An arginine, its long side chain tipped with a positive charge, sits among the methionines and lysines of a largely helical site on an aspartyl-tRNA amidotransferase from the Terrabacteria group. This protein, possibly a single domain of the enzyme, is our target, and our binder is an antibody Fv.

Target sequence: MTLSERINNDLKEAMKSKDSFRLSVIRMVKGAMQLAKPNPREELTDDDVITVISKQIKMRNDSIKEFEAAGRSDLVEQNKKEIEILNTYMPKQLSEEELTEIIDKVFEEVKPTSQKDMGLIMKNISPLVKGKADMSLVNKLVKERLG

Starting binder: VH: QVQLVQSGAEVKKPGASVKVSCKASGYTLTRHEHSWVRQAPGQGLEWMGVIFSPGNKLYAQKLQGRVTMTTDTSTSTAYMELRSLRSDDTAVYYCAREDHPEFDVWGQGTTVTVSS VL: DIQMTQSPSSLSASVGDRVTITCRASEDDIDSLSWYQQKPGKAPKLLIYAADDLETGVPSRFSGSGSGTDFTLTISSLQPEDFATYYCQQYVFLPTFGQGTKLEIK

Computed backbone of the complex, before any changes:
């Protein structure tokens, strides 16, 4: 079952159960997926869908920071619940140890020598960790290894 | 009493922008989603987009890049701005509250005329 | 996008007639279909939600039915105030409206 198929099934289930909060979140995901399609007839890959959902999560984490600063705990709670739903579609997150093992393997294969190779090493790492790790942490660990 | 009251009619030239307001009363604006729907003269209803919560919006594909929907919680007002107006943007613009999945409360409509 | 096609595009009927308007979806398994009435110069008004549930304050002569791809709005005994355009609207993914059915009273 593709991620798109699962999301479509969850939309139908939320409608049937009258779960309006979940329905609203899934509708946003579906709308963002539609806008991400290269054309209306092509389905997104699971990697494309993960990218869409990652952006939805980031937007909500950014909003939470602003709502906390404004004292809007009601909107903070709402956004956290939305993120909980979105996270159910994301792959299991890598531990730092698992991430380090992947990075080390790619360094053995690519053998980068300097910061000039940052783009090359990231091109090889990104497919292995997409949606499974914080890309800020990935960038930090790679940069530390390059010197 | 729940209602949506929109700003008055606008006459614009091609290339200009228009910003329509929609003031909610009788309920808390931020606890509901709001859509904008337009209707060209003699035509049917066309959904334009929805604003869910602050920072979360979804626009109809044909309008992507030309429309911005916002809210101002201090005034309980939703806004729709349409830029780079063309003559085929001449329409009555409605705001509507969503009560999943239906639009249960509608504004009175705002006529926007785009003419050279 | 799910496309909604209404039939007929227009019709004329007499007071007291039974009127049926249909709406067909391009995809099946639509459970959330609404019907709206719009009079000239006015905003649409919700009549029916969830295919067959009557909105508060709507006269009982209005009824909705259907499931899957085929939905029907029925007015059992047409009244003079029922002159309007009627729209169906689905809400599975992005809301889309049918093209409308104009009902004229003879």
């Amino acid at each position: 079952m593709t991620l798109s198929e699962r999301i479509n099934n969850d939309l139908k289930e939320a409608m049937k159960s009258k779960d309006s909060f979940r329905l609203s979140v899934i509708r946003m995901v579906k709308g963002a997926m539609q806008l991400a399609k290269p054309n209306p007839r092509e389905e997104l890959t699971d990697d494309d869908v993960i990218t869409v959902i990652s952006k939805q999560i980031k937007m909500r984490n950014d909003s939470i920071k602003e709502f906390e600063a404004a004292g809007r705990s009601d909107l903070v709670e709402q956004n956290k619940k939305e993120i909980e739903i979105l996270n159910t579609y994301m792959p299991k997150q890598l531990s730092e140890e698992e991430l380090t093992e992947i990075i080390d393997k790619v360094f053995e294969e690519v053998k980068p020598t300097s910061q000039k190779d940052m783009g090359l090493i990231m091109k090889n790492i990104s497919p292995l960790v997409k949606g499974k790790a914080d890309m800020s942490l990935v960038n930090k660990l790679v940069k530390e290894r390059l010197g | 009493q729940v209602q949506l009251v929109q700003s008055g009619a606008e006459v614009k030239k091609p290339g200009a922008s228009v910003k329509v307001s929609c003031k909610a009363s009788g309920y808390t604006l931020t606890r509901h989603e709001h859509s904008w729907v337009r209707q060209a003269p003699g035509q049917g209803l066309e959904w334009m987009g929805v604003i869910f919560s602050p920072g979360n919006k979804l626009y109809a594909q044909k309008l992507q890049g030309r429309v911005t929907m916002t809210t101002d919680t201090s005034t309980s007002t939703a806004y729709m701005e349409l830029r780079s107006l063309r003559s085929d943007d001449t329409a009555v613009y409605y705001c509507a509250r969503e009560d999943h999945p239906e639009f249960d409360v509608w504004g009175q409509g705002t006529t926007v005329t785009v003419s050279s | 996008d799910i496309q909604m096609t209404q039939s007929p595009s227009s019709l004329s009927a007499s007071v007291g007639d039974r009127v049926t308007i249909t709406c067909r979806a391009s995809e099946d398994d639509i459970d959330s279909l609404s019907w709206y009435q719009q009079k000239p110069g006015k905003a649409p008004k919700l009549l029916i939600y969830a295919a067959d549930d009557l909105e508060t304050g709507v006269p009982s002569r209005f009824s909705g039915s259907g499931s899957g791809t085929d939905f029907t709005l029925t007015i059992s005994s047409l009244q003079p105030e029922d002159f309007a355009t009627y729209y169906c609207q689905q809400y599975v993914f992005l809301p889309t409206f049918g093209q409308g059915t104009k009902l004229e009273i003879k």

Every structure here, and every verdict on whether binding rises, falls or holds, comes from computation rather than measurement. Numbering runs sequentially along each chain. Binder residues are marked heavy or light; the rest belong to the target. Each design is compared with the parent, the best so far. The starting parent has no reliable pose, so its contacts are unknown.

Problem. What happens with lysine in place of heavy Pro54, glutamate in place of heavy Leu58, phenylalanine in place of light Asp29 and serine in place of light Asp31?

Solution. The design is predicted to bind more weakly. Its pose is also uncertain, so contacts offer no explanation.

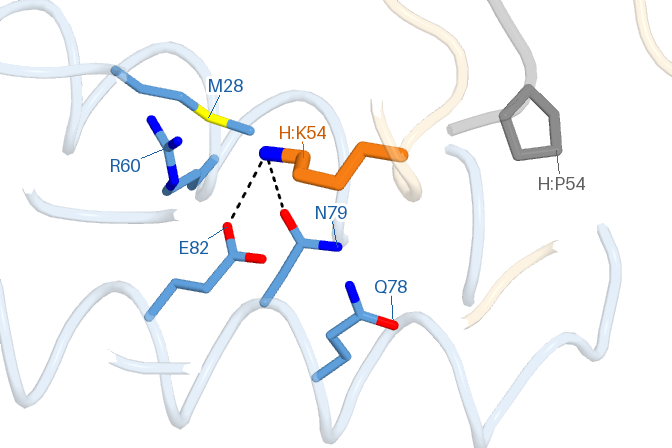
Lysine at heavy 54 near Arg60, Asn79 and Glu82, with the parent overlaid on the new pose; old side chains are gray, new ones orange and target residues blue. In every panel, a dashed line is a polar contact in that particular model; only those that persist from model to model count as bonds in the text.

Problem. How about proline in place of heavy Leu58, with tyrosine in place of light Asp31, isoleucine in place of light Ser32 and aspartate in place of light Tyr91?

Solution. Weaker binding is predicted, again without a dependable pose. The parent stays.

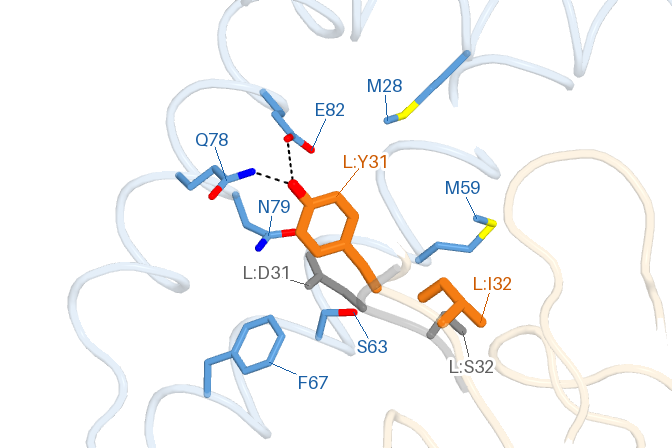
Tyrosine at light 31 and isoleucine at light 32 near Met59, Phe67 and Gln78, with the parent overlaid.

Problem. Does it help to put proline in place of heavy Val50, lysine in place of light Tyr91 and methionine in place of light Phe93?

Solution. This version is predicted to bind more weakly. It gives up aromatic surface, but without a settled pose we cannot blame that.

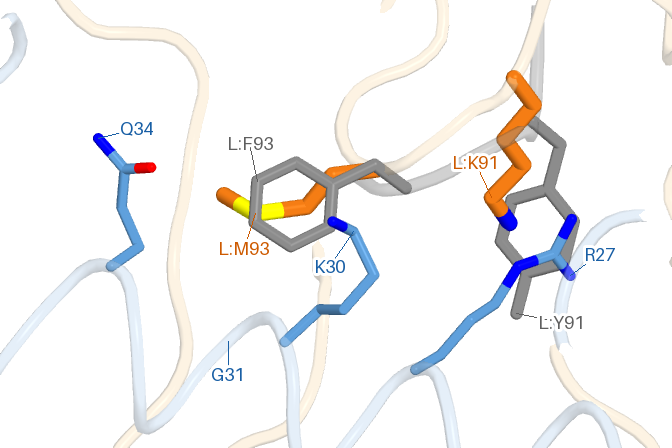
Methionine at light 93 and lysine at light 91 near Arg27, Lys30 and Gln34.

Problem. What of isoleucine in place of heavy Phe52, asparagine in place of heavy Gly55, arginine in place of light Asp31 and serine in place of light Val92?

Solution. Predicted binding weakens, and the pose remains unresolved. We keep none of these changes.

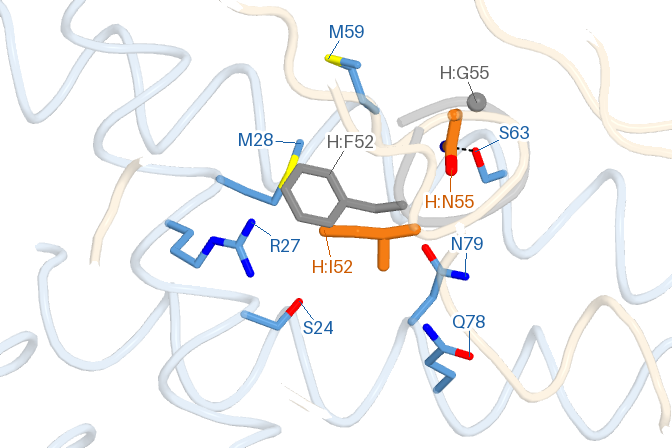
Isoleucine at heavy 52 and asparagine at heavy 55 near Ser24, Met28 and Asn79.

Problem. Suppose we remove two rings, with leucine in place of heavy Phe52 and aspartate in place of light Phe93?

Solution. Binding is predicted to be about the same, so the parent stays. With neither design placed reliably, this says little about the rings.

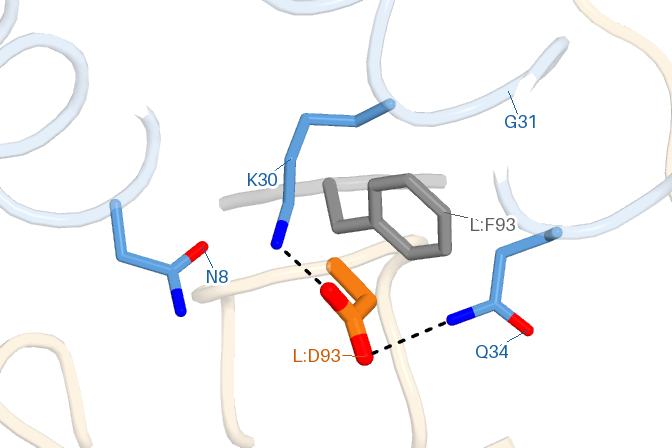
Aspartate at light 93 near Lys30, Gly31 and Gln34.

Problem. What follows from glutamine in place of heavy Val50 and tyrosine in place of heavy Phe52?

Solution. The prediction barely moves. Heavy Gln50 hydrogen-bonds to Arg27, and heavy Tyr52 rests against Phe21 and Ser24. Plausible contacts alone do not guarantee a gain, and the pair is dropped.

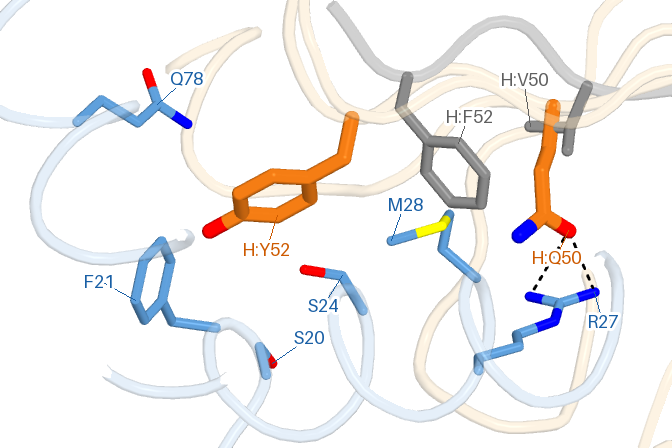
Tyrosine at heavy 52 and glutamine at heavy 50 near Phe21, Ser24 and Arg27.

Problem. How do we fare with alanine in place of heavy Pro54, serine in place of heavy Leu58, phenylalanine in place of light Tyr91 and asparagine in place of light Phe93?

Solution. The Fv is predicted to bind more weakly, with no trustworthy pose to show why.

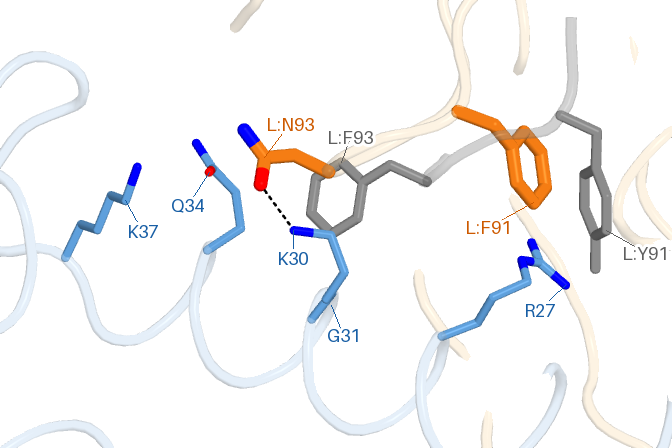
Asparagine at light 93 and phenylalanine at light 91 near Arg27, Lys30 and Gln34.

Problem. What about proline in place of heavy Val50, plus aspartate in place of light Ser32, methionine in place of light Ala50 and leucine in place of light Phe93?

Solution. The expected result is weaker binding. Proline could distort the heavy-chain backbone, but the pose is uncertain and that change is not isolated.

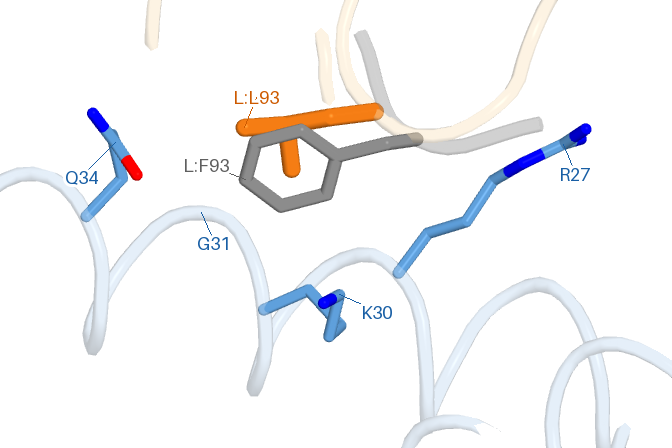
Leucine at light 93 near Arg27, Lys30 and Gln34.

Problem. Where does glycine in place of heavy Ser53, with arginine in place of heavy Leu58, take us?

Solution. To a design predicted to bind more weakly. Added positive charge may suit this basic site poorly, though no firm pose supports that guess.

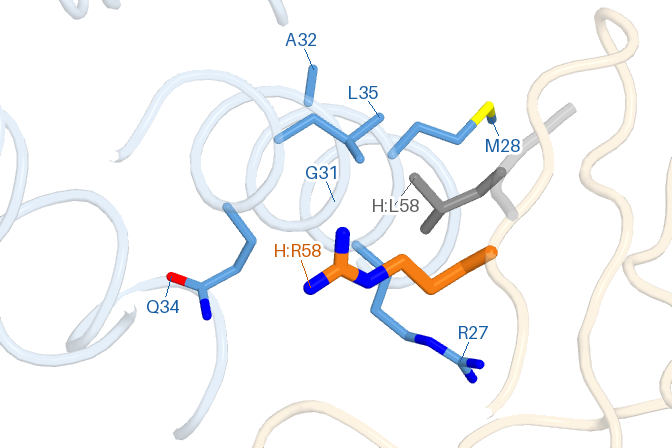
Arginine at heavy 58 near Arg27, Met28 and Leu35.

Problem. What does serine in place of heavy Pro54 do by itself?

Solution. It is predicted to bind more tightly and becomes the parent. Heavy Ser54 lies against Gln78 in a pose we can now read. A small polar residue may let CDR-H2 settle against this polar helix. Losing proline may not suffice, since lysine and alanine brought no gain, albeit alongside other changes.

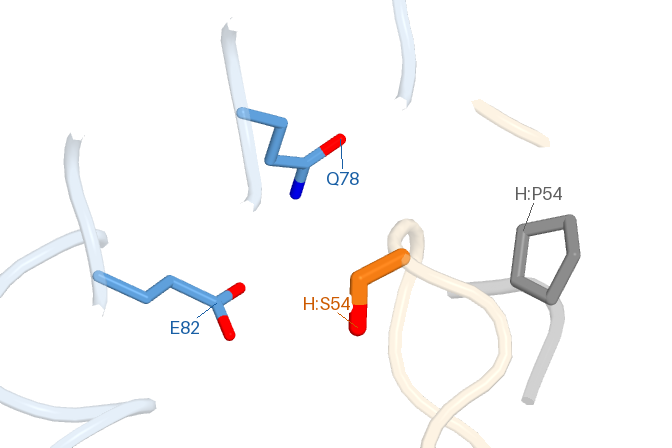
Serine at heavy 54 near Gln78 and Glu82, with the parent overlaid.

Problem. Take threonine in place of heavy His100, asparagine in place of light Asp29, aspartate in place of light Val92 and tyrosine in place of light Phe93. The histidine touches Ser20 and Leu23, light Asp29 has no steady partner, and the valine meets Leu11. The phenylalanine covers Arg27, Lys30 and Gly31, its backbone hydrogen-bonding to Arg27. What results?

Solution. Tighter binding is predicted, and all four changes carry forward. Light Asp92 forms a salt bridge with Lys30, while light Tyr93 preserves its predecessor's contacts. Heavy Thr100 keeps Ser20, and light Asn29 grazes Lys12. The charge pair is a plausible contributor, though not tested alone.

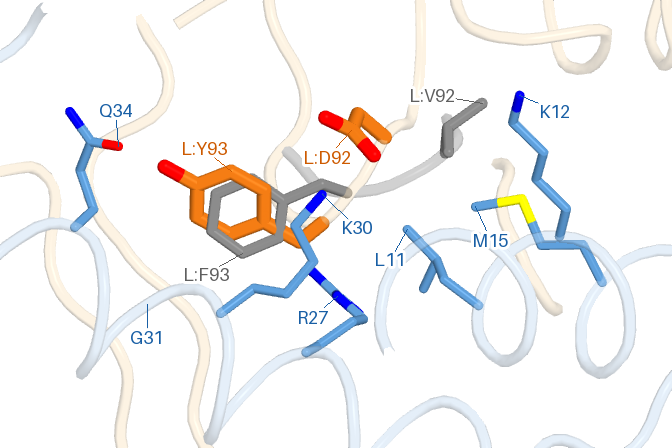
Tyrosine at light 93 and aspartate at light 92 near Leu11, Arg27 and Lys30.

Problem. Heavy Lys57 has no steady partner, while light Tyr91 presses on Met15 and Arg27 and hydrogen-bonds to the latter. What if we put alanine in place of heavy Lys57 and leucine in place of light Tyr91?

Solution. The design is predicted to bind more tightly and takes over as parent. Heavy Ala57 only brushes Met28, and light Leu91 only brushes Met15, but the pose shifts. Heavy Glu33 now hydrogen-bonds to Ser24, the heavy Ser54 backbone bonds to Asn79, and heavy Asn56 meets Met59. Lost are the Lys30 salt bridge, the light Tyr93 backbone bond and heavy Phe52's contact with Ser24. The gain may come from reseating the heavy chain.

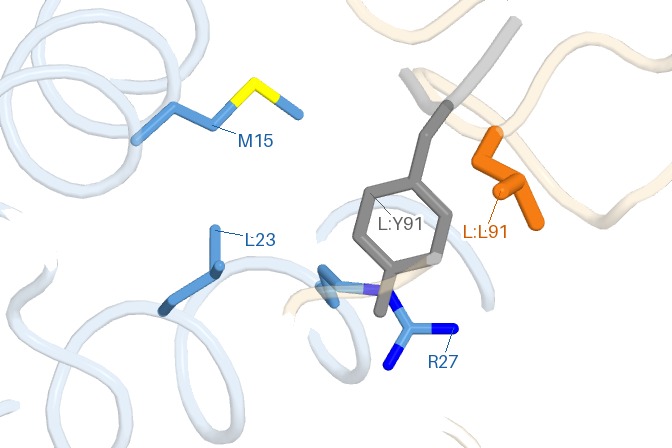
Leucine at light 91 near Met15, Leu23 and Arg27.

Problem. Light Asp31 forms a salt bridge with Lys12. Light Leu94 lies against Gly31, Gln34 and Leu35, with a backbone hydrogen bond to Gln34. What comes of tyrosine in place of light Asp31 and glutamine in place of light Leu94?

Solution. Predicted binding is weaker, and the parent stays. The tyrosine spreads over Lys12, Met15 and Lys16, while the glutamine hardly reaches Gln34. The pose moves, adding contacts with Lys18 and Ser24 but breaking heavy-chain hydrogen bonds to Ser24, Gln78 and Asn79. The new packing probably cannot repay those bonds and the salt bridge.

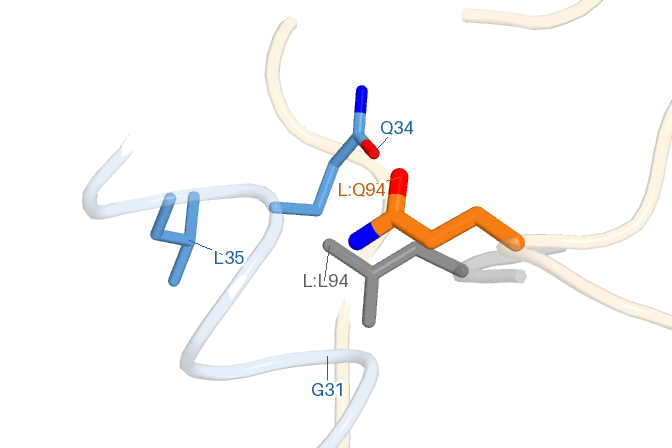
Glutamine at light 94 near Gly31, Gln34 and Leu35.

Problem. Consider alanine in place of heavy Ser53, lysine in place of heavy Ser54, tyrosine in place of heavy Asn56 and phenylalanine in place of light Leu94. The serines hydrogen-bond to Gln78 and Asn79 respectively. The asparagine bonds to Ser63 and Asn79 and touches Met28 and Met59, and the leucine sits as before. How does this compare?

Solution. It is predicted to bind far more weakly and is discarded. Heavy Lys54 pairs with Glu82 and bonds to Asn79, but approaches the like charge of Arg60. Heavy Ala53 loses its partner, heavy Tyr56 keeps only Met28, and light Phe94 only Gln34. The pose shifts too, pulling heavy Leu58 off Met28 and Ala32. Dismantling CDR-H2's small polar network is a likely cause.

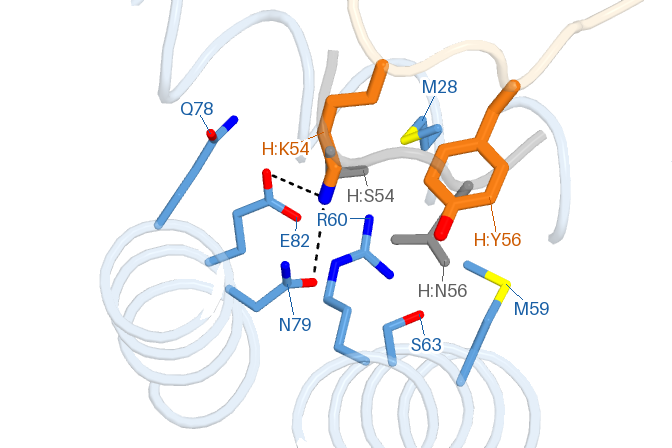
Lysine at heavy 54 and tyrosine at heavy 56 near Met28, Arg60, Asn79 and Glu82.

Problem. Light Asn29 hydrogen-bonds to Lys12 through its backbone. Does glutamine in place of light Asn29 matter?

Solution. Binding is predicted to hold about steady, and we keep the parent. The bond survives, presumably because a backbone contact depends little on side-chain length.

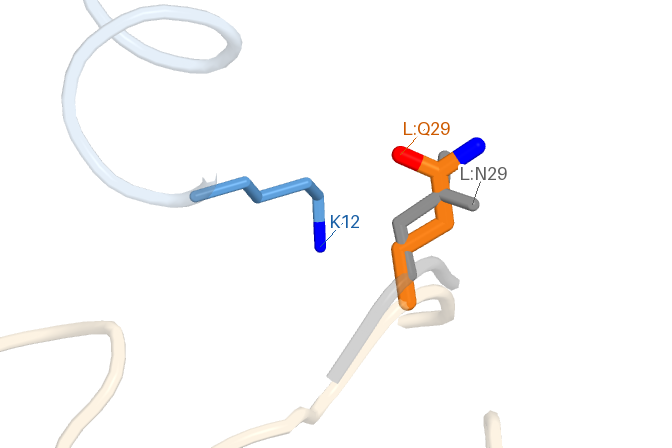
Glutamine at light 29 near Lys12.

Problem. Heavy Glu33 hydrogen-bonds to Ser24, heavy Pro101 rests on Arg27, and light Leu94 still meets Gly31, Gln34 and Leu35. What happens with asparagine in place of heavy Glu33, serine in place of heavy Pro101 and valine in place of light Leu94?

Solution. This design is predicted to bind more tightly, and its changes are kept. Heavy Asn33 retains the Ser24 bond, heavy Ser101 has no steady partner, and light Val94 just skims Arg27. Elsewhere, heavy Thr100 bonds to Ser20, heavy Phe52 regains Ser24 and light Leu91 settles on Met15. Heavy Asn56 loses Met59 and Ser63, and heavy Leu58 leaves Met28. Smaller side chains may let neighbours fit better, but the contacts do not clearly explain the gain.

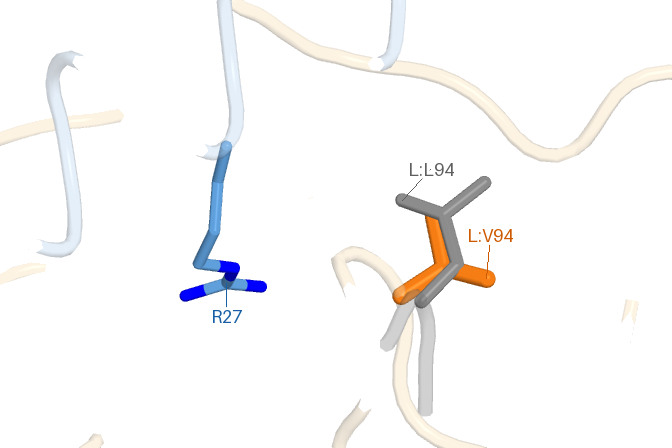
Valine at light 94 near Arg27, with the parent overlaid.

That design is the best overall, predicted to bind far more tightly than the start, with a confidently modelled interface.

Final binder: VH: QVQLVQSGAEVKKPGASVKVSCKASGYTLTRHNHSWVRQAPGQGLEWMGVIFSSGNALYAQKLQGRVTMTTDTSTSTAYMELRSLRSDDTAVYYCAREDTSEFDVWGQGTTVTVSS VL: DIQMTQSPSSLSASVGDRVTITCRASEDNIDSLSWYQQKPGKAPKLLIYAADDLETGVPSRFSGSGSGTDFTLTISSLQPEDFATYYCQQLDYVPTFGQGTKLEIK

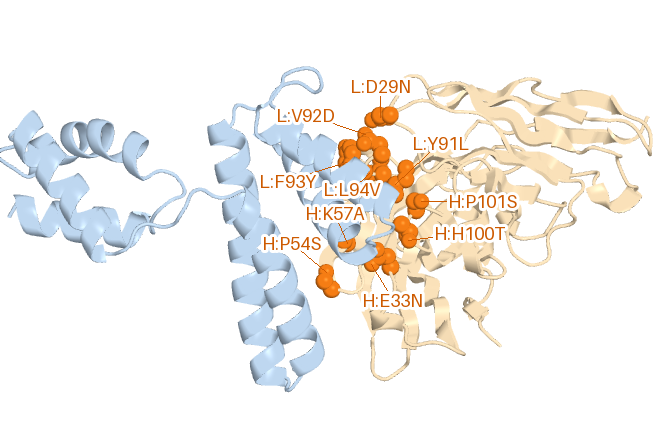
The final complex, with the target pale blue, the binder pale orange and side chains that differ from the start as orange spheres.

What does this target want? The predictions favor surrounding Arg27 with an acid at heavy 98 for a salt bridge, hydrophobic side chains at heavy 52, heavy 58 and light 91, and an aromatic residue at light 93, whose backbone bonds to it. They favor another acid at light 92 for Lys30. Met15 is covered by light Leu91 and light Ser32, and Met28 by heavy Phe52 and heavy Asn56.

Small polar residues suit the edges: heavy Asn33 for Ser24, heavy Thr100 for Ser20 and heavy Ser53 for Gln78. Serine at heavy 54 is the only gain traced to a single change. The framework also joins in, with heavy Gln64 on Leu35 and heavy Thr73 bonding to Arg72.

The predictions discourage crowding heavy 54 and 56 with large side chains, placing positive charge near Arg60 and giving up light Asp31, although each warning rests on changes made in groups.